User: An arginine on an exposed loop, beside a greasy helical patch: what should a binder bring to a site like that? The target is a putative XRE-type DNA-binding protein from Pseudomonadota, and the binder is a nanobody.
Target sequence: MTHDMTEFEAGSGNVYADLGDPDADTMLRKAHIAMAIEDRIQARGLTQRAAAALTGIPQPRLSALRNGRFRGISETRMLDALRALGSDVEVIVHPPRNEEGPGRMTVTFAAE
Starting nanobody: EVQLVESGGGLVQAGGSLRLSCVASGIYFGLFHMAWYRQPPGNERDWVATIVFEGLKYADSVKGRFTVSRDNAKNTLYLQMNSLEPEDTATYYCWDELRKIWGQGTLVTVSS

This is the structural model for those sequences.
């Protein structure tokens, strides 16, 4: 059951891990949150200026998020932006696993 | 809704160059987790290159000959292919890793 070169086509599910990023899990979560922020801005027809006023994230920082530059903004600030854009955010912590190693942290977006 | 459309393929002689484009359509953007793949006739899709905001990686077979770039203002990913060889003949696809979508592909044929 070992992977081969076709695993590379499908990736590991985390492009940052595939590139060796030490913060891969955090970066993947931020990438999904950044995409969600932009989706909501677009769905509401907001300009970048209006989105900045609503979210409290300065316009240059919002532009940076749009371009994939989100390493320097906290995940909490990004989740607060989703709240400002009208999404409820719920954090669910599951019982401890019966497995070795630290638990995983992911972000999941509810279906409509 | 969101689509990736490749273009720029065609017939070219060995030693020639082509520039492929992958245009994303949709409401939102940042093309910050993108890759190029290619599928030679009768073969599997092979990875060519990956680009994120803070990283680029190329397959050994194309290093020094191919260059990936992007223009997020135009929602466009590029693949500049130089010093083309007959072995580069394939249908080239762009891949959005975060959104898990493939383009339709553009055929590149390199003749002797």
């Amino acid at each position: 059951m070992t992977h081969d070169m076709t695993e590379f086509e499908a990736g590991s599910g985390n492009v940052y891990a595939d590139l060796g990023d030490p913060d891969a899990d955090t970066m993947l979560r931020k990438a999904h949150i950044a995409m969600a922020i932009e989706d909501r801005i677009q769905a509401r027809g907001l300009t970048q200026r209006a989105a900045a006023a609503l979210t409290g994230i300065p316009q240059p920082r919002l532009s940076a998020l749009r371009n994939g530059r989100f390493r320097g903004i906290s995940e909490t600030r990004m989740l607060d932006a989703l709240r400002a854009l009208g999404s409820d955010v719920e954090v669910i912590v599951h019982p401890p696993r019966n497995e070795e190693g630290p638990g995983r942290m992911t972000v999941t977006f509810a279906a409509e | 809704e969101v689509q990736l459309v490749e273009s720029g393929g065609g017939l070219v002689q060995a030693g020639g160059s082509l520039r492929l484009s992958c245009v994303a359509s949709g409401i939102y953007f940042g093309l910050f987790h993108m890759a190029w793949y290619r599928q030679p006739p009768g073969n599997e899709r092979d990875w060519v290159a990956t680009i994120v905001f803070e990283g680029l990686k190329y397959a050994d077979s194309v290093k020094g000959r191919f260059t990936v770039s992007r223009d997020n203002a135009k929602n466009t990913l590029y693949l500049q292919m130089n010093s083309l060889e007959p072995e580069d003949t394939a249908t080239y696809y762009c891949w959005d890793e975060l959104r898990k979508i493939w383009g339709q592909g553009t055929l590149v044929t390199v003749s002797s």

Advisor: It needs charge for the arginine and well-fitted hydrophobic side chains for the patch. The arginine is the target's R71, and in the starting model the binder's E54, in CDR2, forms a salt bridge with it. Nearby, the binder's F53 packs on the target's G68 and R69, and its F32 on N67, G68 and F70. CDR3 covers a helix: the binder's L98 lies against the target's A31, H32 and M35. T50 and V52 of the binder rest on the target's V15. Both chains are numbered sequentially. All of this, poses and changes in binding alike, comes from computation; none of it has been measured at the bench.

User: Start in CDR1, then. What about the edit F29M?

Advisor: F29 only comes near the target's E38 and R66, without a firm contact. With methionine there, predicted binding is unchanged, so the starting design remains the running best. M29 has no steady contact either, although the neighbouring Y28 now packs on E38. Swapping one hydrophobic side chain for another probably matters little where neither is held.

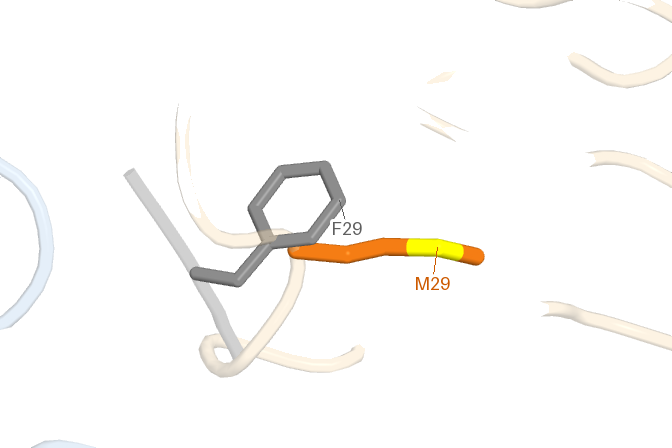
F29M, with the old side chain in gray and the new one in orange; no target residue, which would be blue, is close enough to be drawn. Here and below, any dashes link polar atoms that lie close in one sampled model; the text follows the consensus of the predictions, so the two can differ.

User: Next, CDR3. What does R99 do, and what happens with R99S?

Advisor: The long side chain of R99 packs on the target's M35, on the helix. R99S underperforms the running best in silico and is dropped. The model does not settle on a position for S99. A likely reason is size: serine is too short to replace the arginine's cover over M35.

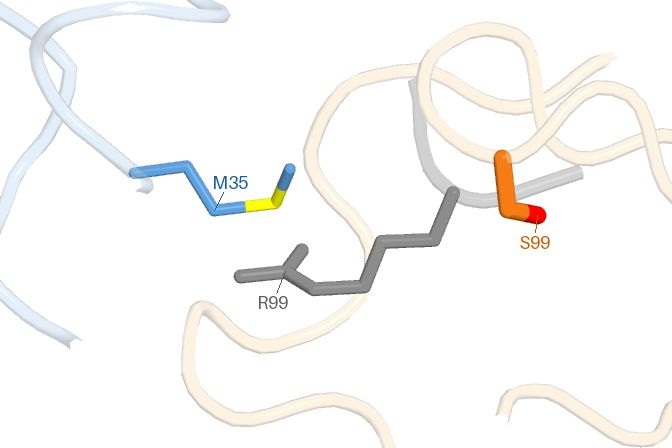
R99S beside the target's M35.

User: F32 looks central in CDR1. How does F32I compare?

Advisor: F32 lays its ring on the target's loop, against N67, G68 and F70. Replacing it with isoleucine brings a predicted loss, and the phenylalanine stays. I32 has no reliably placed pose, so the contacts can't say much. Isoleucine is still hydrophobic, but it is smaller and has no aromatic ring, which may leave that loop less well covered in this design.

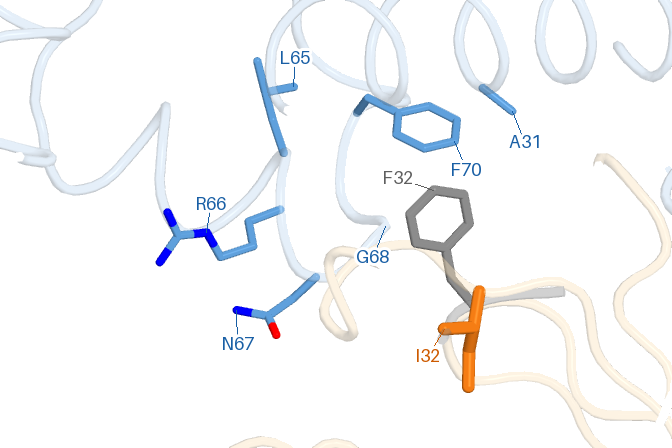
F32I, the variant laid onto the earlier design's pose, near the target's A31, L65, R66, N67, G68 and F70.

User: E97D keeps the charge and shortens the side chain. Does that matter?

Advisor: E97, in CDR3, sits at the margin, just within reach of the target's G13 and V15. Predicted binding is unchanged, and the edit isn't adopted. D97 keeps the same loose proximity while the pose moves around it: the binder's F29 packs on A34 and R45 on F8, but F32 no longer packs on F70. Keeping the negative charge at a lightly used position probably explains the small effect.

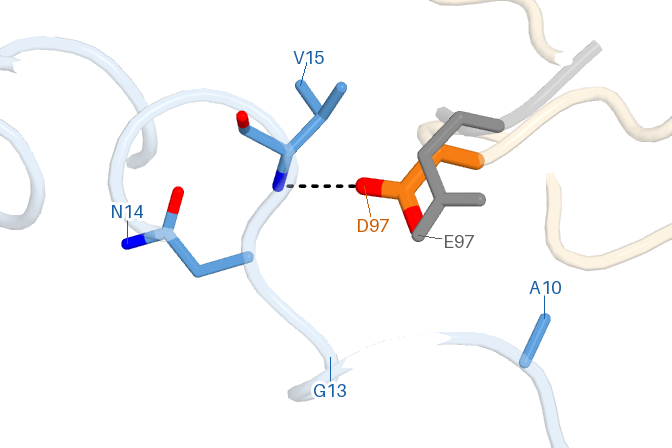
E97D near the target's A10, G13, N14 and V15.

User: Now the leucine on the helix. What if it is cut back to nothing, with L98G?

Advisor: L98 fills the space over the target's A31, H32 and M35. L98G gives a predicted loss, so leucine stays in the running best. No dependable position emerges for G98. Glycine has no side chain to bury against this hydrophobic surface, which is probably the main cost.

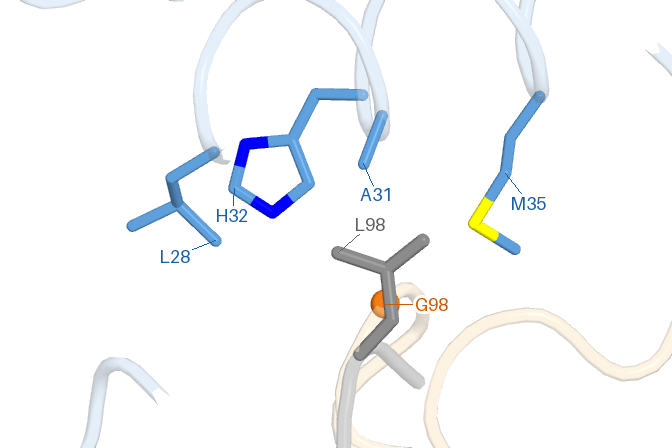
L98G near the target's L28, A31, H32 and M35.

User: Here are two edits together: Y28L + F53E. One removes an aromatic ring, the other adds a negative charge near arginines.

Advisor: Y28 merely approaches the target's E38, D39 and Q42, while F53 packs on G68 and R69. Together the edits leave predicted binding unchanged, and neither is kept. L28 now packs on Q42, and E53 holds G68 and R69 while adding a salt bridge to R69. Against that, the binder's H33 loses its contacts with Y16, including a hydrogen bond. The new charge pairing may be offset by losses elsewhere, but the two edits can't be separated here.

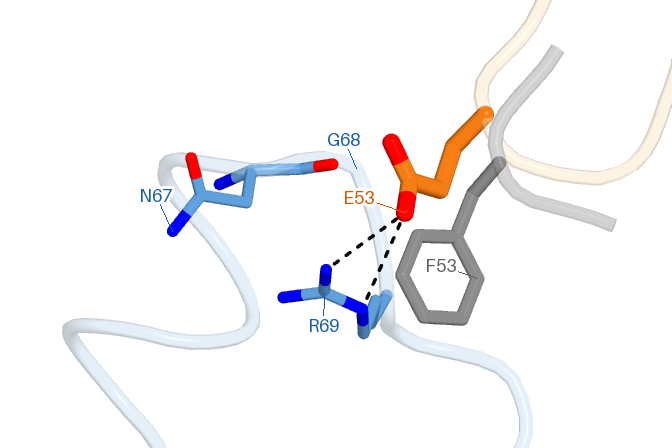
F53E, from the step that also carries Y28L, near the target's N67, G68 and R69.

User: W95 opens CDR3. What does it touch, and how does W95Y do?

Advisor: W95 has no steady contact with the target. Even so, W95Y outperforms the design before it in silico and becomes the new running best. Y95 doesn't touch the target either; what changes is the pose. The binder's Y37 now hydrogen-bonds to the backbone of G11, W47 packs on G11, and V52 trades L19 for Y16, while H33 gives up V15 and its hydrogen bond to Y16. The effect is presumably indirect, with a smaller aromatic residue letting the binder settle differently, but the contacts don't prove it.

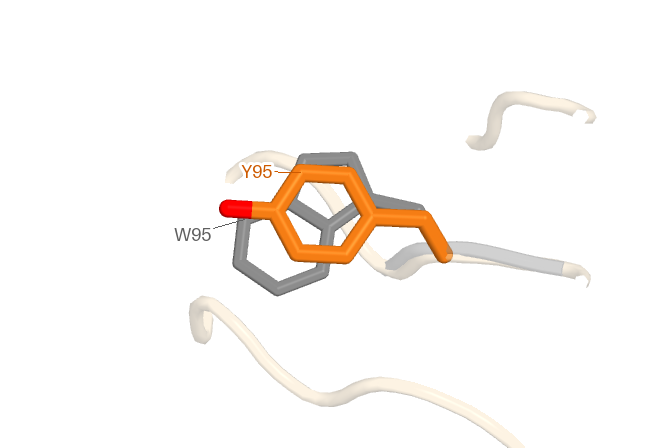
W95Y, the old binder laid onto the new pose, with no target residue close enough to be drawn.

User: Working from the W95Y design, what about D96L + L98S?

Advisor: D96 just grazes the target's M35, and L98 still packs on A31, H32 and M35. The pair produces a large predicted loss and is set aside. Neither new residue is placed with confidence. Small, polar S98 is poorly suited to a hydrophobic surface, in keeping with the loss seen for L98G, but how much D96L adds is unknown.

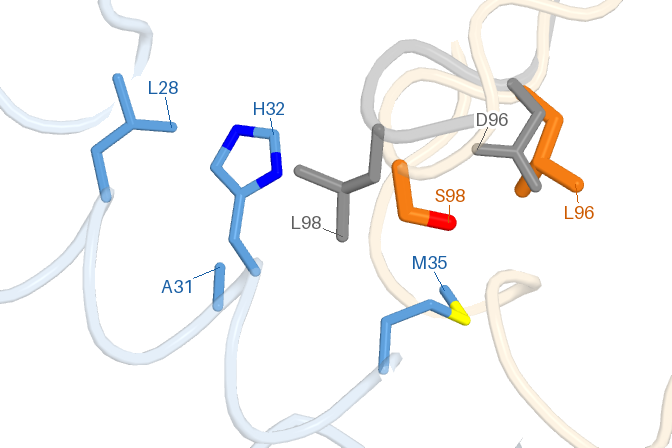
D96L + L98S, the variant laid onto the earlier design's pose, near the target's L28, A31, H32 and M35.

User: Another pair: F29Y + L56T. Both make the side chain more polar.

Advisor: In the running best, F29 packs on the target's E38 and R66, and L56, in CDR2, lies loosely near L19. Predicted binding is improved, so both edits are carried forward. The contacts don't show why: Y29 has no steady partner in this model, and T56 stays as loosely placed near L19 as before. Greater polarity at the rim of the interface may help, but the credit belongs to the pair.

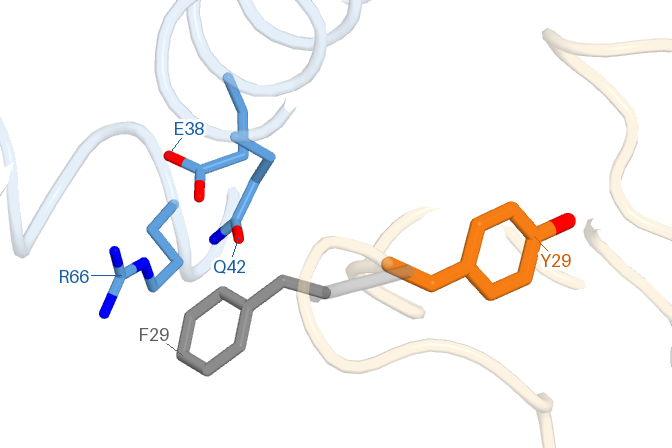
F29Y, from the step that also carries L56T, near the target's E38, Q42 and R66.

User: Back to position 98, this time going larger: L98F.

Advisor: L98 still covers A31, H32 and M35 on the target's helix. L98F gives a large predicted loss, and the leucine is retained. F98 touches the same three residues, so the problem isn't a missing contact there. Elsewhere, the backbone hydrogen bond from the binder's Y28 to Q42 disappears, and F32 comes off A31. The bulkier ring may fit too tightly and disturb its surroundings.

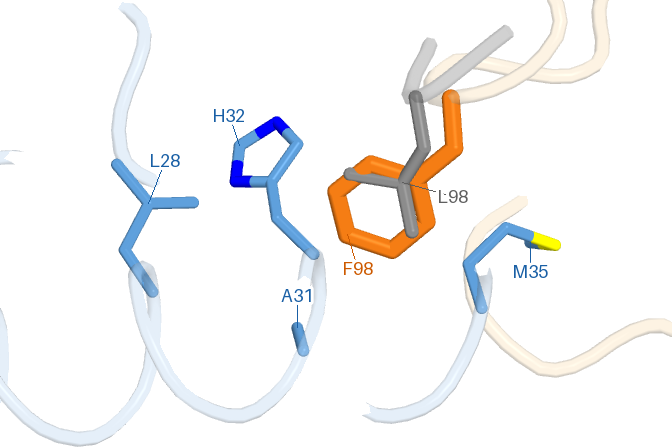
L98F near the target's L28, A31, H32 and M35.

User: T50 is a polar residue packing on a valine. Would T50V suit the site better?

Advisor: T50, in CDR2, packs on the target's V15, and valine has nearly the same shape. T50V nevertheless underperforms in silico, and threonine stays. V50 keeps the contact with V15, and H33 even gains one there, so the listed contacts don't explain the loss. The missing hydroxyl is the obvious suspect, though no hydrogen bond to the target is seen for it.

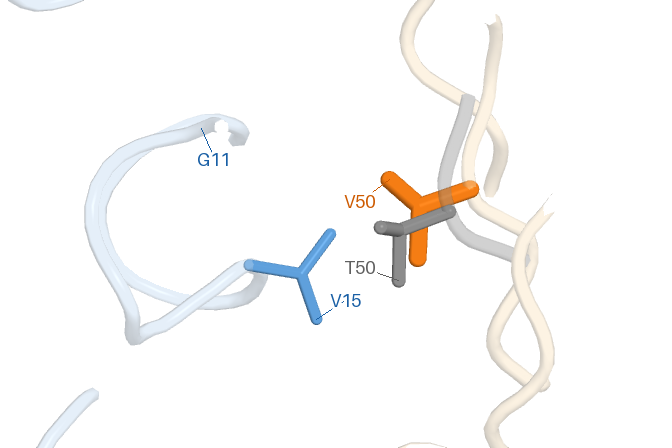
T50V near the target's G11 and V15.

User: The running best has changed since F32I was last tried. What does the same edit do now?

Advisor: F32 now reaches further, packing on the target's A31, M35, N67, G68 and F70. This time predicted binding is unchanged, and phenylalanine is kept. I32 packs on A34, M35 and G68, and H33 picks up V15. Here isoleucine has a clear place against the helix, which may make up for the lost ring. The cost of this edit evidently depends on the rest of the binder.

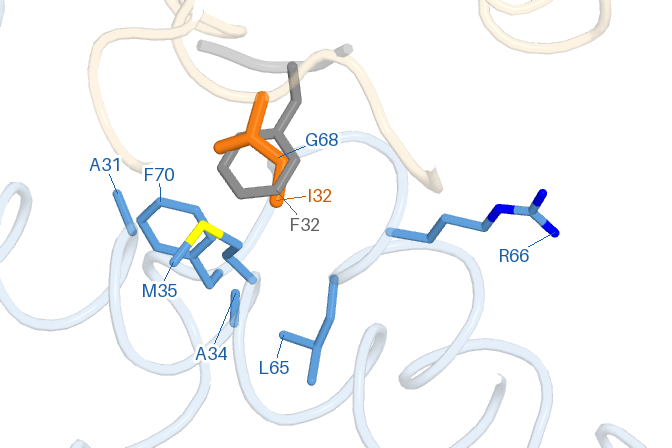
F32I in the later design, near the target's A31, A34, M35, L65, R66, G68 and F70.

User: G55A adds a single methyl group in CDR2. Is that harmless?

Advisor: G55 sits close to the target's L19 without really packing on it. The edit brings a large predicted loss and goes no further. A55 does pack on V15, but the whole pose shifts: the binder's F32 loses A31 and N67, and Y28 loses its backbone hydrogen bond to Q42. New contacts from Y29 to D39 and from H33 to H32 and M35 don't compensate. The likely reason is that this tight spot has no room for even a small side chain.

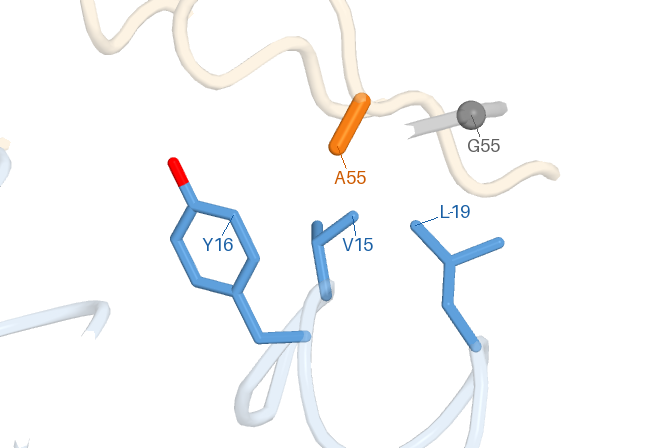
G55A near the target's V15, Y16 and L19.

User: Now F53S + R99F, which alters both CDR2 and CDR3.

Advisor: F53 packs on the target's G68 and R69. R99 packs on M35 and, in the running best, also forms a salt bridge with D39. Predicted binding is sharply reduced, and both original residues stay. Neither S53 nor F99 settles into a trustworthy position. S53 offers little surface, and F99 can't pair with D39's charge; either could be at fault, or both.

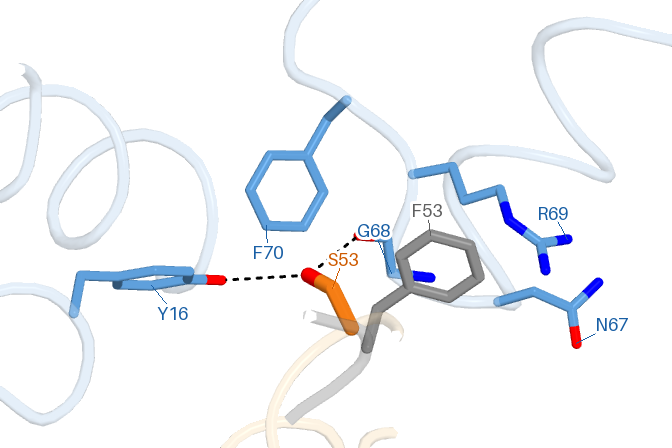
F53S, from the step that also carries R99F, near the target's Y16, N67, G68, R69 and F70.

User: And F53E + R99I?

Advisor: The old contacts are the same: F53 on G68 and R69, R99 on M35 with its salt bridge to D39. Again there is a large predicted loss, and the pair is rejected. E53 still packs on G68 and R69, and I99 on M35, but the bridge to D39 is gone. The binder's F32 also leaves A31 and M35, and Y28 loses its backbone bond to Q42. Losing the positive charge at 99 is a plausible cause, though the pair doesn't isolate it.

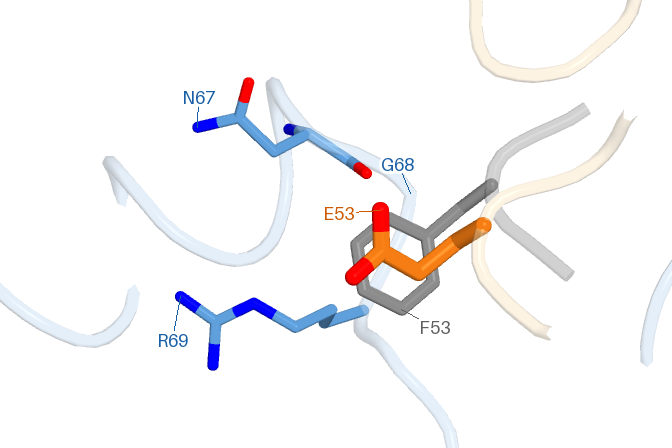
F53E, from the step that also carries R99I, near the target's N67, G68 and R69.

User: What if F53 keeps its ring and gains a hydroxyl, as F53Y?

Advisor: F53 lies on the target's G68 and R69, and Y53 does the same. Predicted binding is unchanged, so the running best stands. The one listed difference is the loss of Y28's backbone hydrogen bond to Q42. Both side chains are large and aromatic, which probably accounts for the similar result.

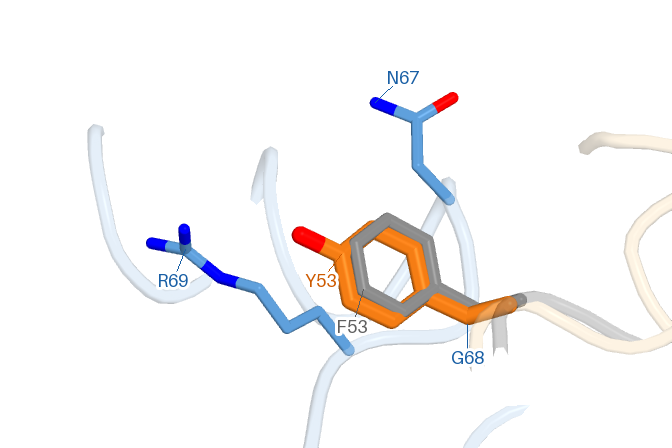
F53Y near the target's N67, G68 and R69.

User: Y28 keeps coming up. What about Y28R?

Advisor: Y28 holds the target's Q42 through its backbone, not its side chain. Y28R shows a predicted gain and becomes the running best. R28 keeps that backbone bond, and the neighbouring stretch engages more closely: Y29 adds its own backbone bond to Q42 and packs on R66, and G30 forms a backbone-to-backbone bond with R66. N72 loses its hydrogen bond to N67. A positive charge may suit the area around the acidic E38 and D39, although no salt bridge from R28 is predicted.

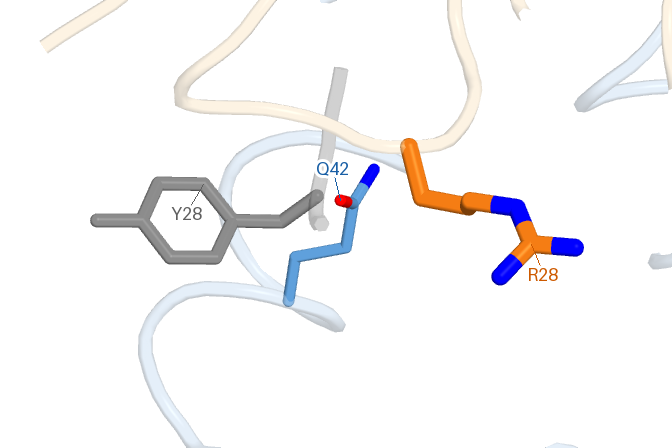
Y28R near the target's Q42.

User: So which design finishes on top?

Advisor: The one carrying W95Y, F29Y, L56T and Y28R, with a large predicted gain over the start.
Final nanobody: EVQLVESGGGLVQAGGSLRLSCVASGIRYGLFHMAWYRQPPGNERDWVATIVFEGTKYADSVKGRFTVSRDNAKNTLYLQMNSLEPEDTATYYCYDELRKIWGQGTLVTVSS

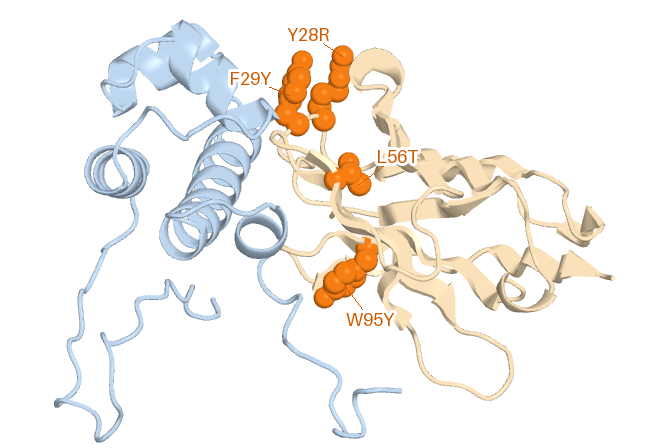
The whole final complex, with the target in pale blue, the binder in pale orange and the side chains that differ from the start as orange spheres.

User: What does this target want from a binder, then?

Advisor: The predictions favor a leucine at binder position 98, against the target's A31, H32 and M35: glycine is too little, phenylalanine appears too much, and serine fails in company with D96L. At 99 they favor arginine, which covers M35 and can pair with D39. Serine alone costs binding in the model, and the phenylalanine and isoleucine versions fail alongside changes at 53.

Position 53 wants a side chain broad enough to cover G68 and R69. Phenylalanine and tyrosine score alike, and glutamate is tolerated in one pairing but not in another. At 32, a large hydrophobic residue suits the patch between the helix and the loop; phenylalanine is the safer choice, since isoleucine holds up only in the later design. E54 answers R71 with opposite charge, though no edit tests it.

In CDR2, keep threonine at 50 and glycine at 55, where even a methyl group is predicted to be costly. Around 28 and 29, the predictions favor arginine and tyrosine near E38, Q42 and R66, though tyrosine's share can't be separated from that of L56T. And W95Y is a reminder that a residue without target contacts can still matter, perhaps by changing how the binder sits.